Student: The target is the carrier domain of the non-reducing polyketide synthase tazA from Aspergillus terreus.

Target sequence: SKVPGIVVEVLAELSGVEPDAIKMSTKLADIGIDSLVGMEMVHDLESKCECSLDMDEMAEVVTVNDVVQCVHKTL

Starting antibody Fv, numbered sequentially along the heavy (HC) and light (LC) chains: VH: EVQLVQSGAEVKKPGESLKISCKGSGYTFTDYFIGWVRQMPGKGLEWMGIINPAISLTRYSPSFQGQVTISADKSISTAYLQWSSLKASDTAMYYCARILRRGGSAGVLLYWGQGTLVTVSS VL: QSVLTQPPSVSGAPGQRVTISCTGSSSNNLGKYYVHWYQQLPGTAPKLLIYGNDKRPSGVPDRFSGSKSGTSASLAITGLQSEDEADYYCQSNDLSINASVFGGGTKLTVL

Co-folded model of the target and the binder:
Amino acid sequence: SKVPGIVVEVLAELSGVEPDAIKMSTKLADIGIDSLVGMEMVHDLESKCECSLDMDEMAEVVTVNDVVQCVHKTL
Amino acid sequence: EVQLVQSGAEVKKPGESLKISCKGSGYTFTDYFIGWVRQMPGKGLEWMGIINPAISLTRYSPSFQGQVTISADKSISTAYLQWSSLKASDTAMYYCARILRRGGSAGVLLYWGQGTLVTVSS
Amino acid sequence: QSVLTQPPSVSGAPGQRVTISCTGSSSNNLGKYYVHWYQQLPGTAPKLLIYGNDKRPSGVPDRFSGSKSGTSASLAITGLQSEDEADYYCQSNDLSINASVFGGGTKLTVL
Repeated sequence: SKVPGIVVEVLAELSGVEPDAIKMSTKLADIGIDSLVGMEMVHDLESKCECSLDMDEMAEVVTVNDVVQCVHKTL
Repeated sequence: EVQLVQSGAEVKKPGESLKISCKGSGYTFTDYFIGWVRQMPGKGLEWMGIINPAISLTRYSPSFQGQVTISADKSISTAYLQWSSLKASDTAMYYCARILRRGGSAGVLLYWGQGTLVTVSS
Repeated sequence: QSVLTQPPSVSGAPGQRVTISCTGSSSNNLGKYYVHWYQQLPGTAPKLLIYGNDKRPSGVPDRFSGSKSGTSASLAITGLQSEDEADYYCQSNDLSINASVFGGGTKLTVL
């Protein structure tokens, strides 16, 4: 699947954290993803993956893997 | 051509309010964050905060939280920096800048305004 | 208060190579964060010089280069010219304050 790579790419762009330092277990809060950046994250993922993310599910994400799973559910 | 044009220099007294502007052109204003940077006379650059002008959400450096207000009016492609009560220590050059690309690295500032000099003195 | 440390000044003769360091703190481990560099010529707005550790925007000569090793970043200028006399700033994120920060700046003097 290409989804994990796309999620890491988006998060690296938004956080300023190098991709190598972003793991599936990384917590979004630990790389500075707050409500400002989280809204941009959703927008960028919807565009790159050509999907529509469930905002109730996105409100519950904690880790990078959680984000990957939310995207997978739409595919 | 991407341009950020800031409002003109200001000479103010302590206690007065002020709102300075930064008008963007040559791109879709709501697609990019705008950041503000302070430079006190003879000193270095200080990151003040950013705004997503599409939804008016902001992030401030702790040093500036509660000290200034960053806002935007997307209908006229303009970002603002505002003080409710100026202090002499607010004397500085203020720059606005646009992030390198949509959703890019936070704080990367590619296009810069010309600066607005604010002088606050008795 | 900057969390990124730069030497206050550096100097070099025309044609020489100079480097400017940028060192993080324990709260901002530059090893995991991109570092960006800006040039500020006297009386002008800053200009992006290097982004993403080592990338040059269009129009920046290749005698300017950036690198990062461990928790320290470096800007190198080769073939030093008198017009390179300016202030140089590094920039990165600071996780401890959830914001972006600049280094204190380095004045480059061309002798």

Tutor: Every structure and binding outcome here is predicted, and none is measured.

Student: Would HC I55→Y with HC G107→Q bind better or worse than the start?

Tutor: Far better, by prediction, so this becomes the parent sequence. In CDR-H2, HC Y55 rests against target M39, as isoleucine does. HC position 107, in CDR-H3, has no steady contact either way, and HC N52 loses its hydrogen bond to target E40. These contacts don't explain the gain.

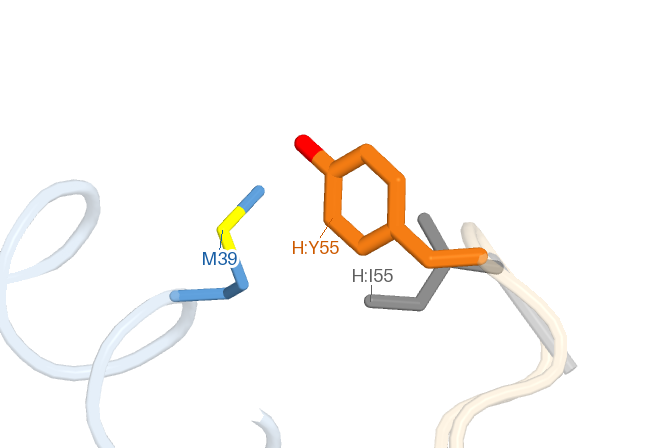
HC I55→Y beside target M39, with the old side chain gray, the new one orange and the target blue. Each close-up shows one of several predicted models, with close polar atoms joined by dashes; a bond that most other predictions lack is treated as absent in the text.

Student: Is HC F33→L with HC N52→Y worth synthesizing for tighter binding?

Tutor: No, it is predicted to bind far worse. HC F33, in CDR-H1, covers target L36 and E40, whereas leucine only grazes that L36. HC Y52 gains packing against target L36 and M39, but perhaps cannot make up for the lost ring.

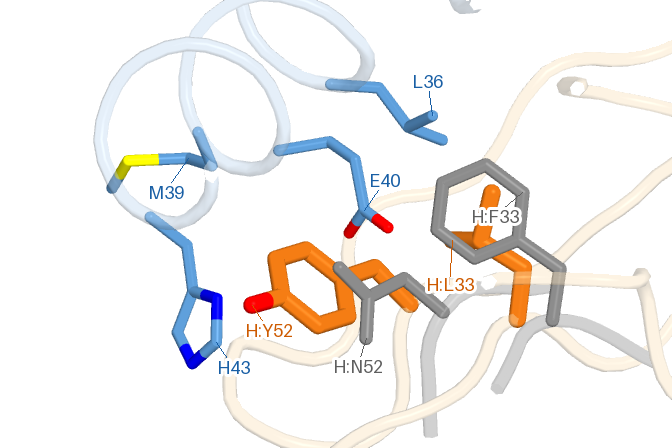
HC N52→Y and HC F33→L with target L36, M39, E40 and H43.

Student: Do HC I50→V, HC R59→V and HC S105→Y make a tighter or a looser binder than the parent sequence?

Tutor: Much looser, as modelled, with no reliable docking. In the parent's CDR-H2, HC I50 meets target L36, while HC R59 forms a salt bridge with target D34 and hydrogen-bonds to the target G32 backbone. Valine is shorter than either and uncharged, which may explain the loss, though added bulk at HC 105, near target E13, could contribute.

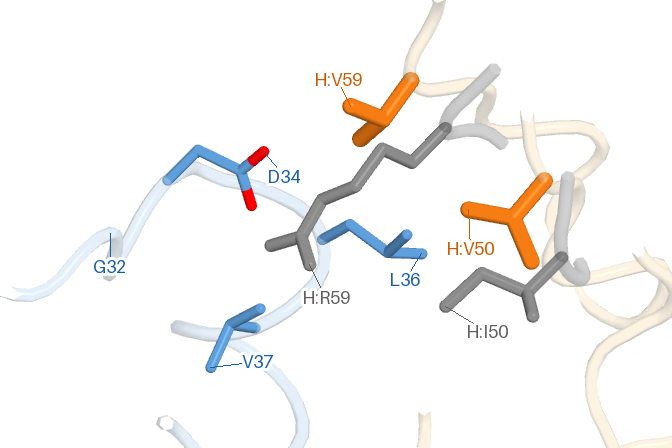
HC R59→V and HC I50→V with target G32, D34, L36 and V37.

Student: HC G103→K with LC Y34→N: keep or toss?

Tutor: Toss; predicted binding worsens greatly, and the binder's placement becomes uncertain. LC Y34, in CDR-L1, lies across target A12, G16, V17 and E18, a surface asparagine is probably too small to cover. Lysine may also crowd CDR-H3 where HC G103 skims target E13, L14, E40 and D44.

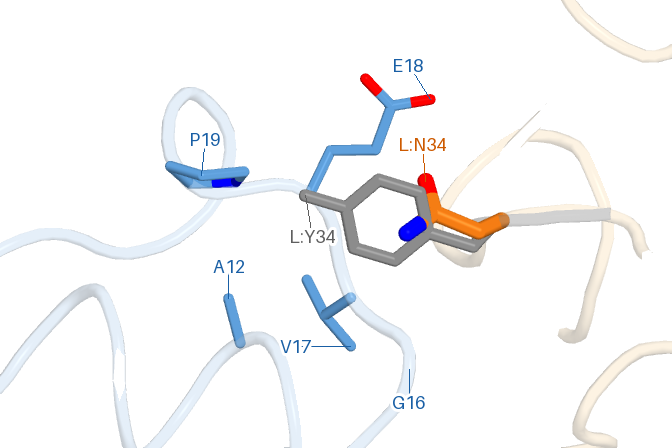
LC Y34→N, laid onto the parent's pose, with target A12, G16, V17 and E18.

Student: Would HC Y55→F with LC Y33→W hurt binding?

Tutor: Yes, it's predicted to hurt. HC F55 still meets target M39, without a hydroxyl. The larger LC W33 keeps target V17 and adds G16, and LC L95 reaches target D30, but LC Y34 loses target A12. The extra contacts bring no net benefit, and the cause is unclear.

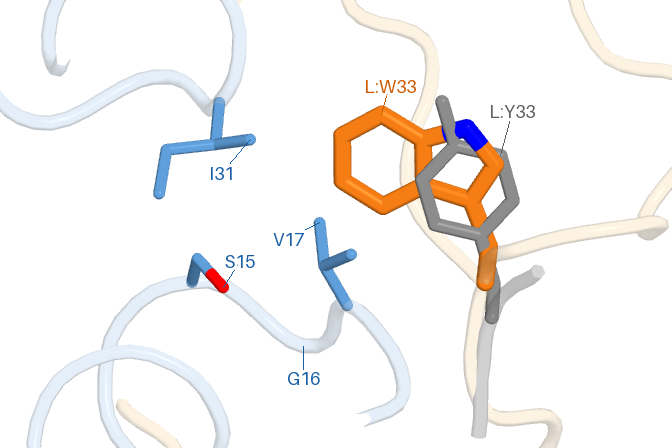
LC Y33→W with target S15, G16, V17 and I31.

Student: Suppose HC F33→W and HC I50→T are introduced. What happens?

Tutor: Binding is expected to weaken sharply. Both positions lose hold of target L36, and both HC 33 and HC R102 lose target E40. New CDR-H3 contacts with target E13 and L14 don't compensate. A bulkier ring and a small polar residue may fit this hydrophobic spot poorly.

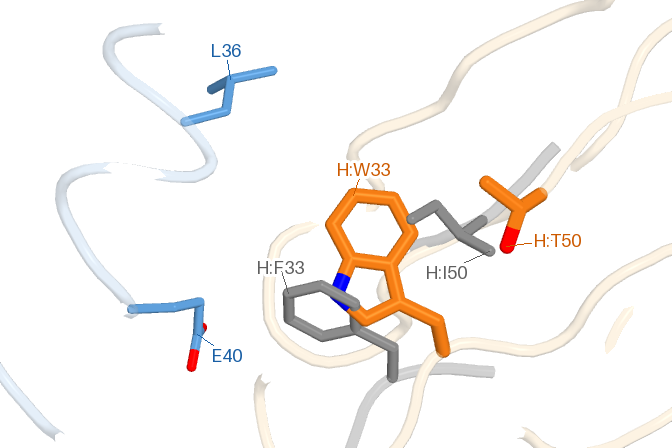
HC F33→W and HC I50→T with target L36 and E40.

Student: Would HC N52→R with LC K32→T bind better or worse?

Tutor: Far worse, in the prediction. HC R52 turns a faint contact with target E40 into a salt bridge, but HC R102 loses its own, so the arginines may compete. LC T32 preserves lysine's backbone hydrogen bond to target E18 and packing against target A21, while LC Y34 loses target A12.

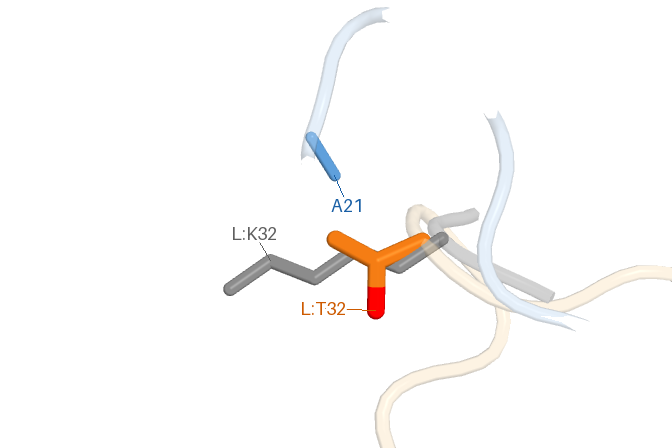
LC K32→T beside target A21.

Student: Is LC Y33→K with LC N93→Y worth making for tighter binding?

Tutor: Probably not; computed binding looks unchanged. LC K33 only brushes target V17, where tyrosine packs. In CDR-L3, LC Y93 gives up asparagine's hydrogen bond to the target S15 backbone. HC Q107 picks up a bond to that backbone, possibly offsetting the loss. The parent sequence stays.

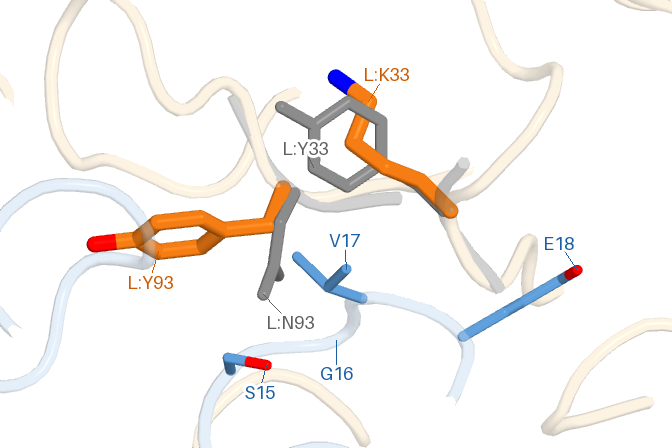
LC Y33→K and LC N93→Y with target S15, G16, V17 and E18.

Student: Is the HC I50→L, HC G103→Y variant tighter or looser?

Tutor: Looser, as predicted. HC L50 retains the contact with target L36, and HC Y103, despite its size, merely grazes target E13 and G16. The salt bridges rearrange: HC R101 leaves target E13 for E40, which gains a hydrogen bond from HC N52 but loses HC R102. Replacing the flexible glycine may reshape CDR-H3.

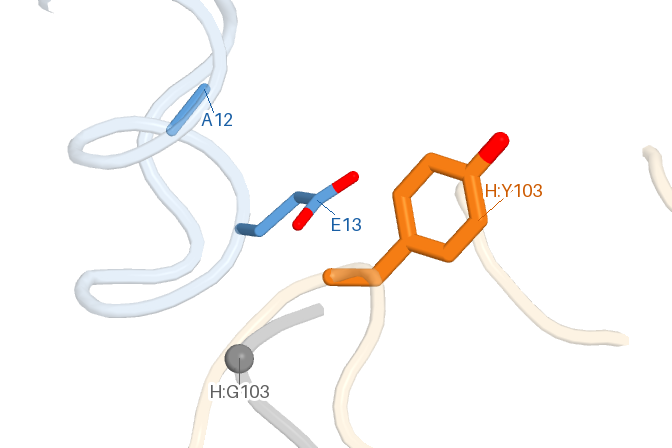
HC G103→Y near target A12 and E13, with the parent laid onto the variant's pose.

Student: HC Y55→N, LC Y33→N and LC S100→P: keep or toss?

Tutor: Keep; modelled binding improves, making this the parent sequence. The smaller asparagines only brush target M39 and V17, where the respective tyrosines pack, and LC 100, in CDR-L3, has no steady contact before or after. Elsewhere, HC L57 gains target S35, HC R59 gains target L36 and LC L95 gains target V17, though LC Y34 loses target A12. Neighbors may settle closer, but no single substitution can be credited.

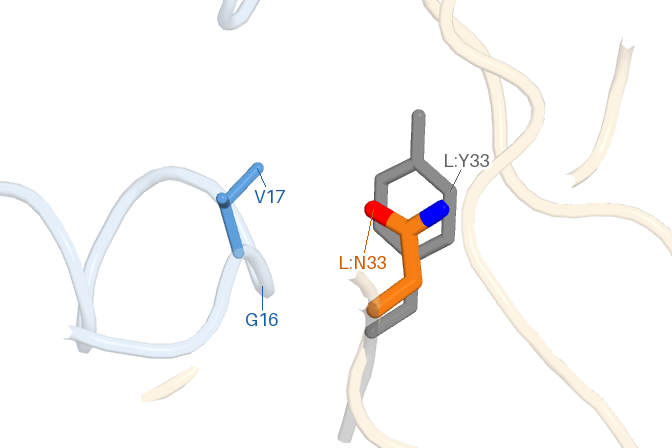
LC Y33→N with target G16 and V17.

Student: Would HC G104→K with HC Q107→N hurt binding?

Tutor: Yes, it's predicted to hurt badly, leaving no trustworthy pose. In the parent, HC G104 lightly touches target E13 and L14, and HC Q107 skims target S15 and G16. Such faint contacts explain little; the shape of CDR-H3 may be what suffers.

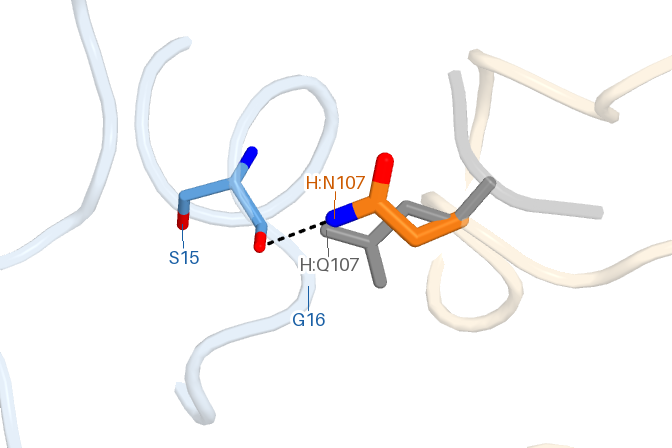
HC Q107→N with target S15 and G16.

Student: Suppose HC R102→G, LC L95→G and LC N98→I go in together. What happens?

Tutor: Predicted binding weakens greatly, and the complex has no dependable arrangement. The glycines remove HC R102, which pairs with target E40 and leans on target H43, and LC L95, which packs against target V17 and I31. LC N98, lying against target G32, turns hydrophobic. Losing both charge pairing and nonpolar packing is a plausible cause.

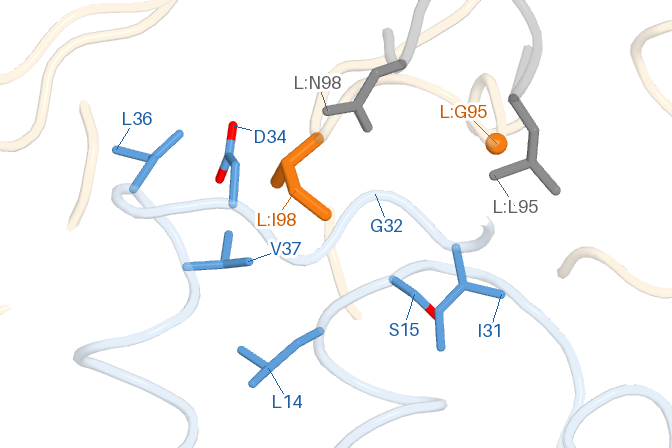
LC N98→I and LC L95→G, laid onto the parent's pose, with target residues including I31 and G32.

Student: Would HC R101→N, HC R102→Y and HC Q107→T bind better or worse?

Tutor: Far worse, as computed, with no clear binding mode. HC R101 and HC R102 form salt bridges with target E13 and E40 respectively, which neutral replacements cannot do. That probably matters on this acidic surface, although shortening HC Q107 may contribute.

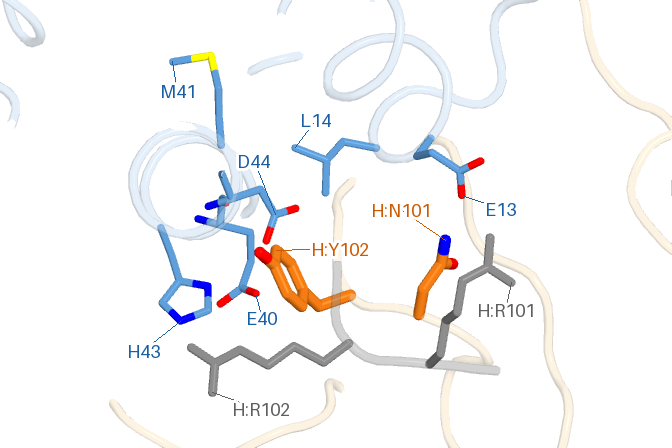
HC R102→Y and HC R101→N, laid onto the parent's pose, with target residues including E13, E40 and H43.

Student: Is HC L57→M with HC R102→N worth synthesizing?

Tutor: No, it is expected to bind far worse. HC M57 packs against target S35 and L36 as leucine does, but HC N102 loses arginine's contacts with target E40 and H43. The short, neutral asparagine is the likelier cause, though it isn't tested alone.

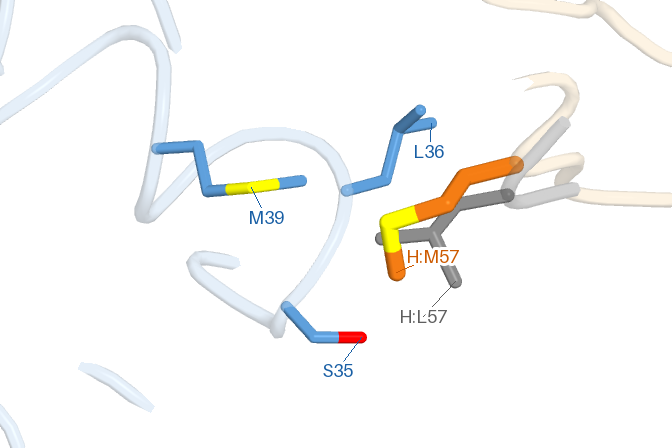
HC L57→M with target S35, L36 and M39.

Student: Do LC N33→L and LC P100→S give a tighter or a looser binder?

Tutor: Tighter, by prediction, and this becomes the parent sequence. LC L33 packs against target V17, which asparagine only grazes. LC S100 restores the starting residue, still without steady contact, and LC N98 loses target G32. A nonpolar leucine plausibly suits that valine, but removing proline could matter too.

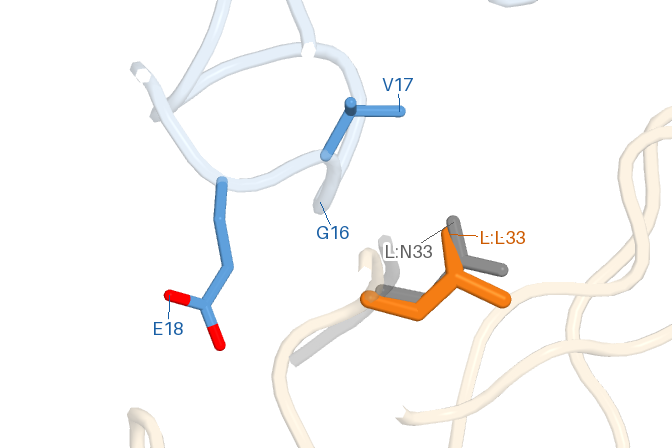
LC N33→L with target G16, V17 and E18.

Student: LC G31→Y with LC K32→H: keep or toss?

Tutor: Either; predicted binding is about the same, so the parent sequence stays. LC Y31 loses glycine's faint touch on target E18. LC H32 keeps the packing against target A21 and the hydrogen bond to target E18, which joins backbones and so needs no particular side chain.

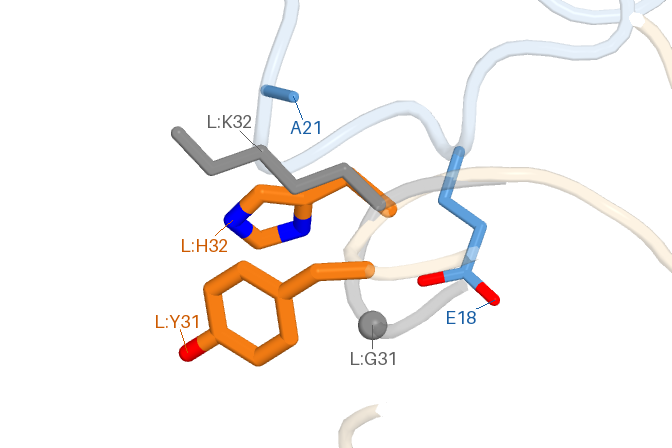
LC K32→H and LC G31→Y with target E18 and A21.

Student: Would HC R102→H with HC G104→H hurt binding?

Tutor: No real effect is predicted, and neither is carried forward. HC H102 gives up target E40 and H43 and only brushes target E13 and D44. HC H104, like glycine, makes faint contacts, now with target A12 and E13. The contacts don't explain why losing the salt bridge is tolerated here.

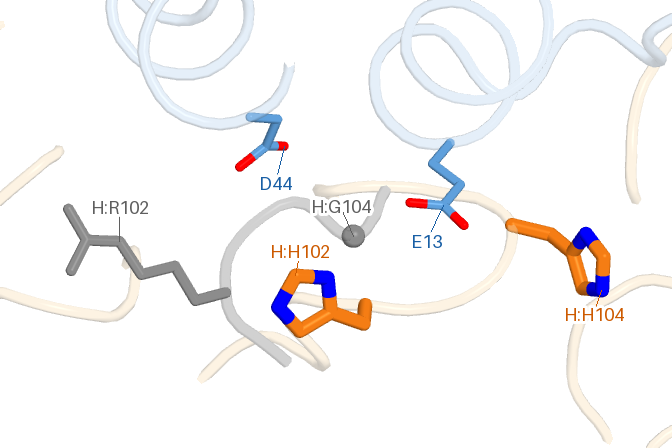
HC R102→H and HC G104→H near target E13 and D44, with the parent laid onto the variant's pose.

Student: Which variant ranks best overall?

Tutor: The one carrying HC I55→N, HC G107→Q and LC Y33→L relative to the start. It is predicted to bind far better than the start, with a confidently modelled interface.

Its sequence: VH: EVQLVQSGAEVKKPGESLKISCKGSGYTFTDYFIGWVRQMPGKGLEWMGIINPANSLTRYSPSFQGQVTISADKSISTAYLQWSSLKASDTAMYYCARILRRGGSAQVLLYWGQGTLVTVSS VL: QSVLTQPPSVSGAPGQRVTISCTGSSSNNLGKLYVHWYQQLPGTAPKLLIYGNDKRPSGVPDRFSGSKSGTSASLAITGLQSEDEADYYCQSNDLSINASVFGGGTKLTVL

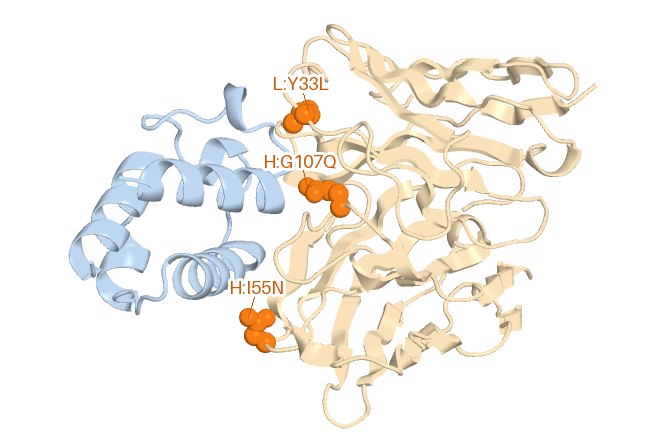
The whole final complex, with the target pale blue, the binder pale orange and side chains that differ from the start as orange spheres.

Student: What does this target want from a binder?

Tutor: The predictions favor hydrophobic side chains around target L36: HC F33, HC I50 and HC L57. Around target V17, they favor aromatic LC Y34 with leucines at LC 33 and LC 95, although LC 33 tolerates polar residues too.

They also favor positive charges facing the target's acids: HC R59 at D34, HC R101 at E13, HC R102 at E40 and framework LC K68 at E18. Hydrogen bonds from LC N53, LC N93 and the backbones of LC K32, LC Y34 and HC S105 complete the interface. HC 55 needs no large side chain.

They argue against resizing HC F33, shrinking LC Y34, adding bulk at HC G103 or HC N52, and removing the interface arginines, with the double histidine variant a tolerated exception. Since every step combines substitutions, each of these preferences remains an inference.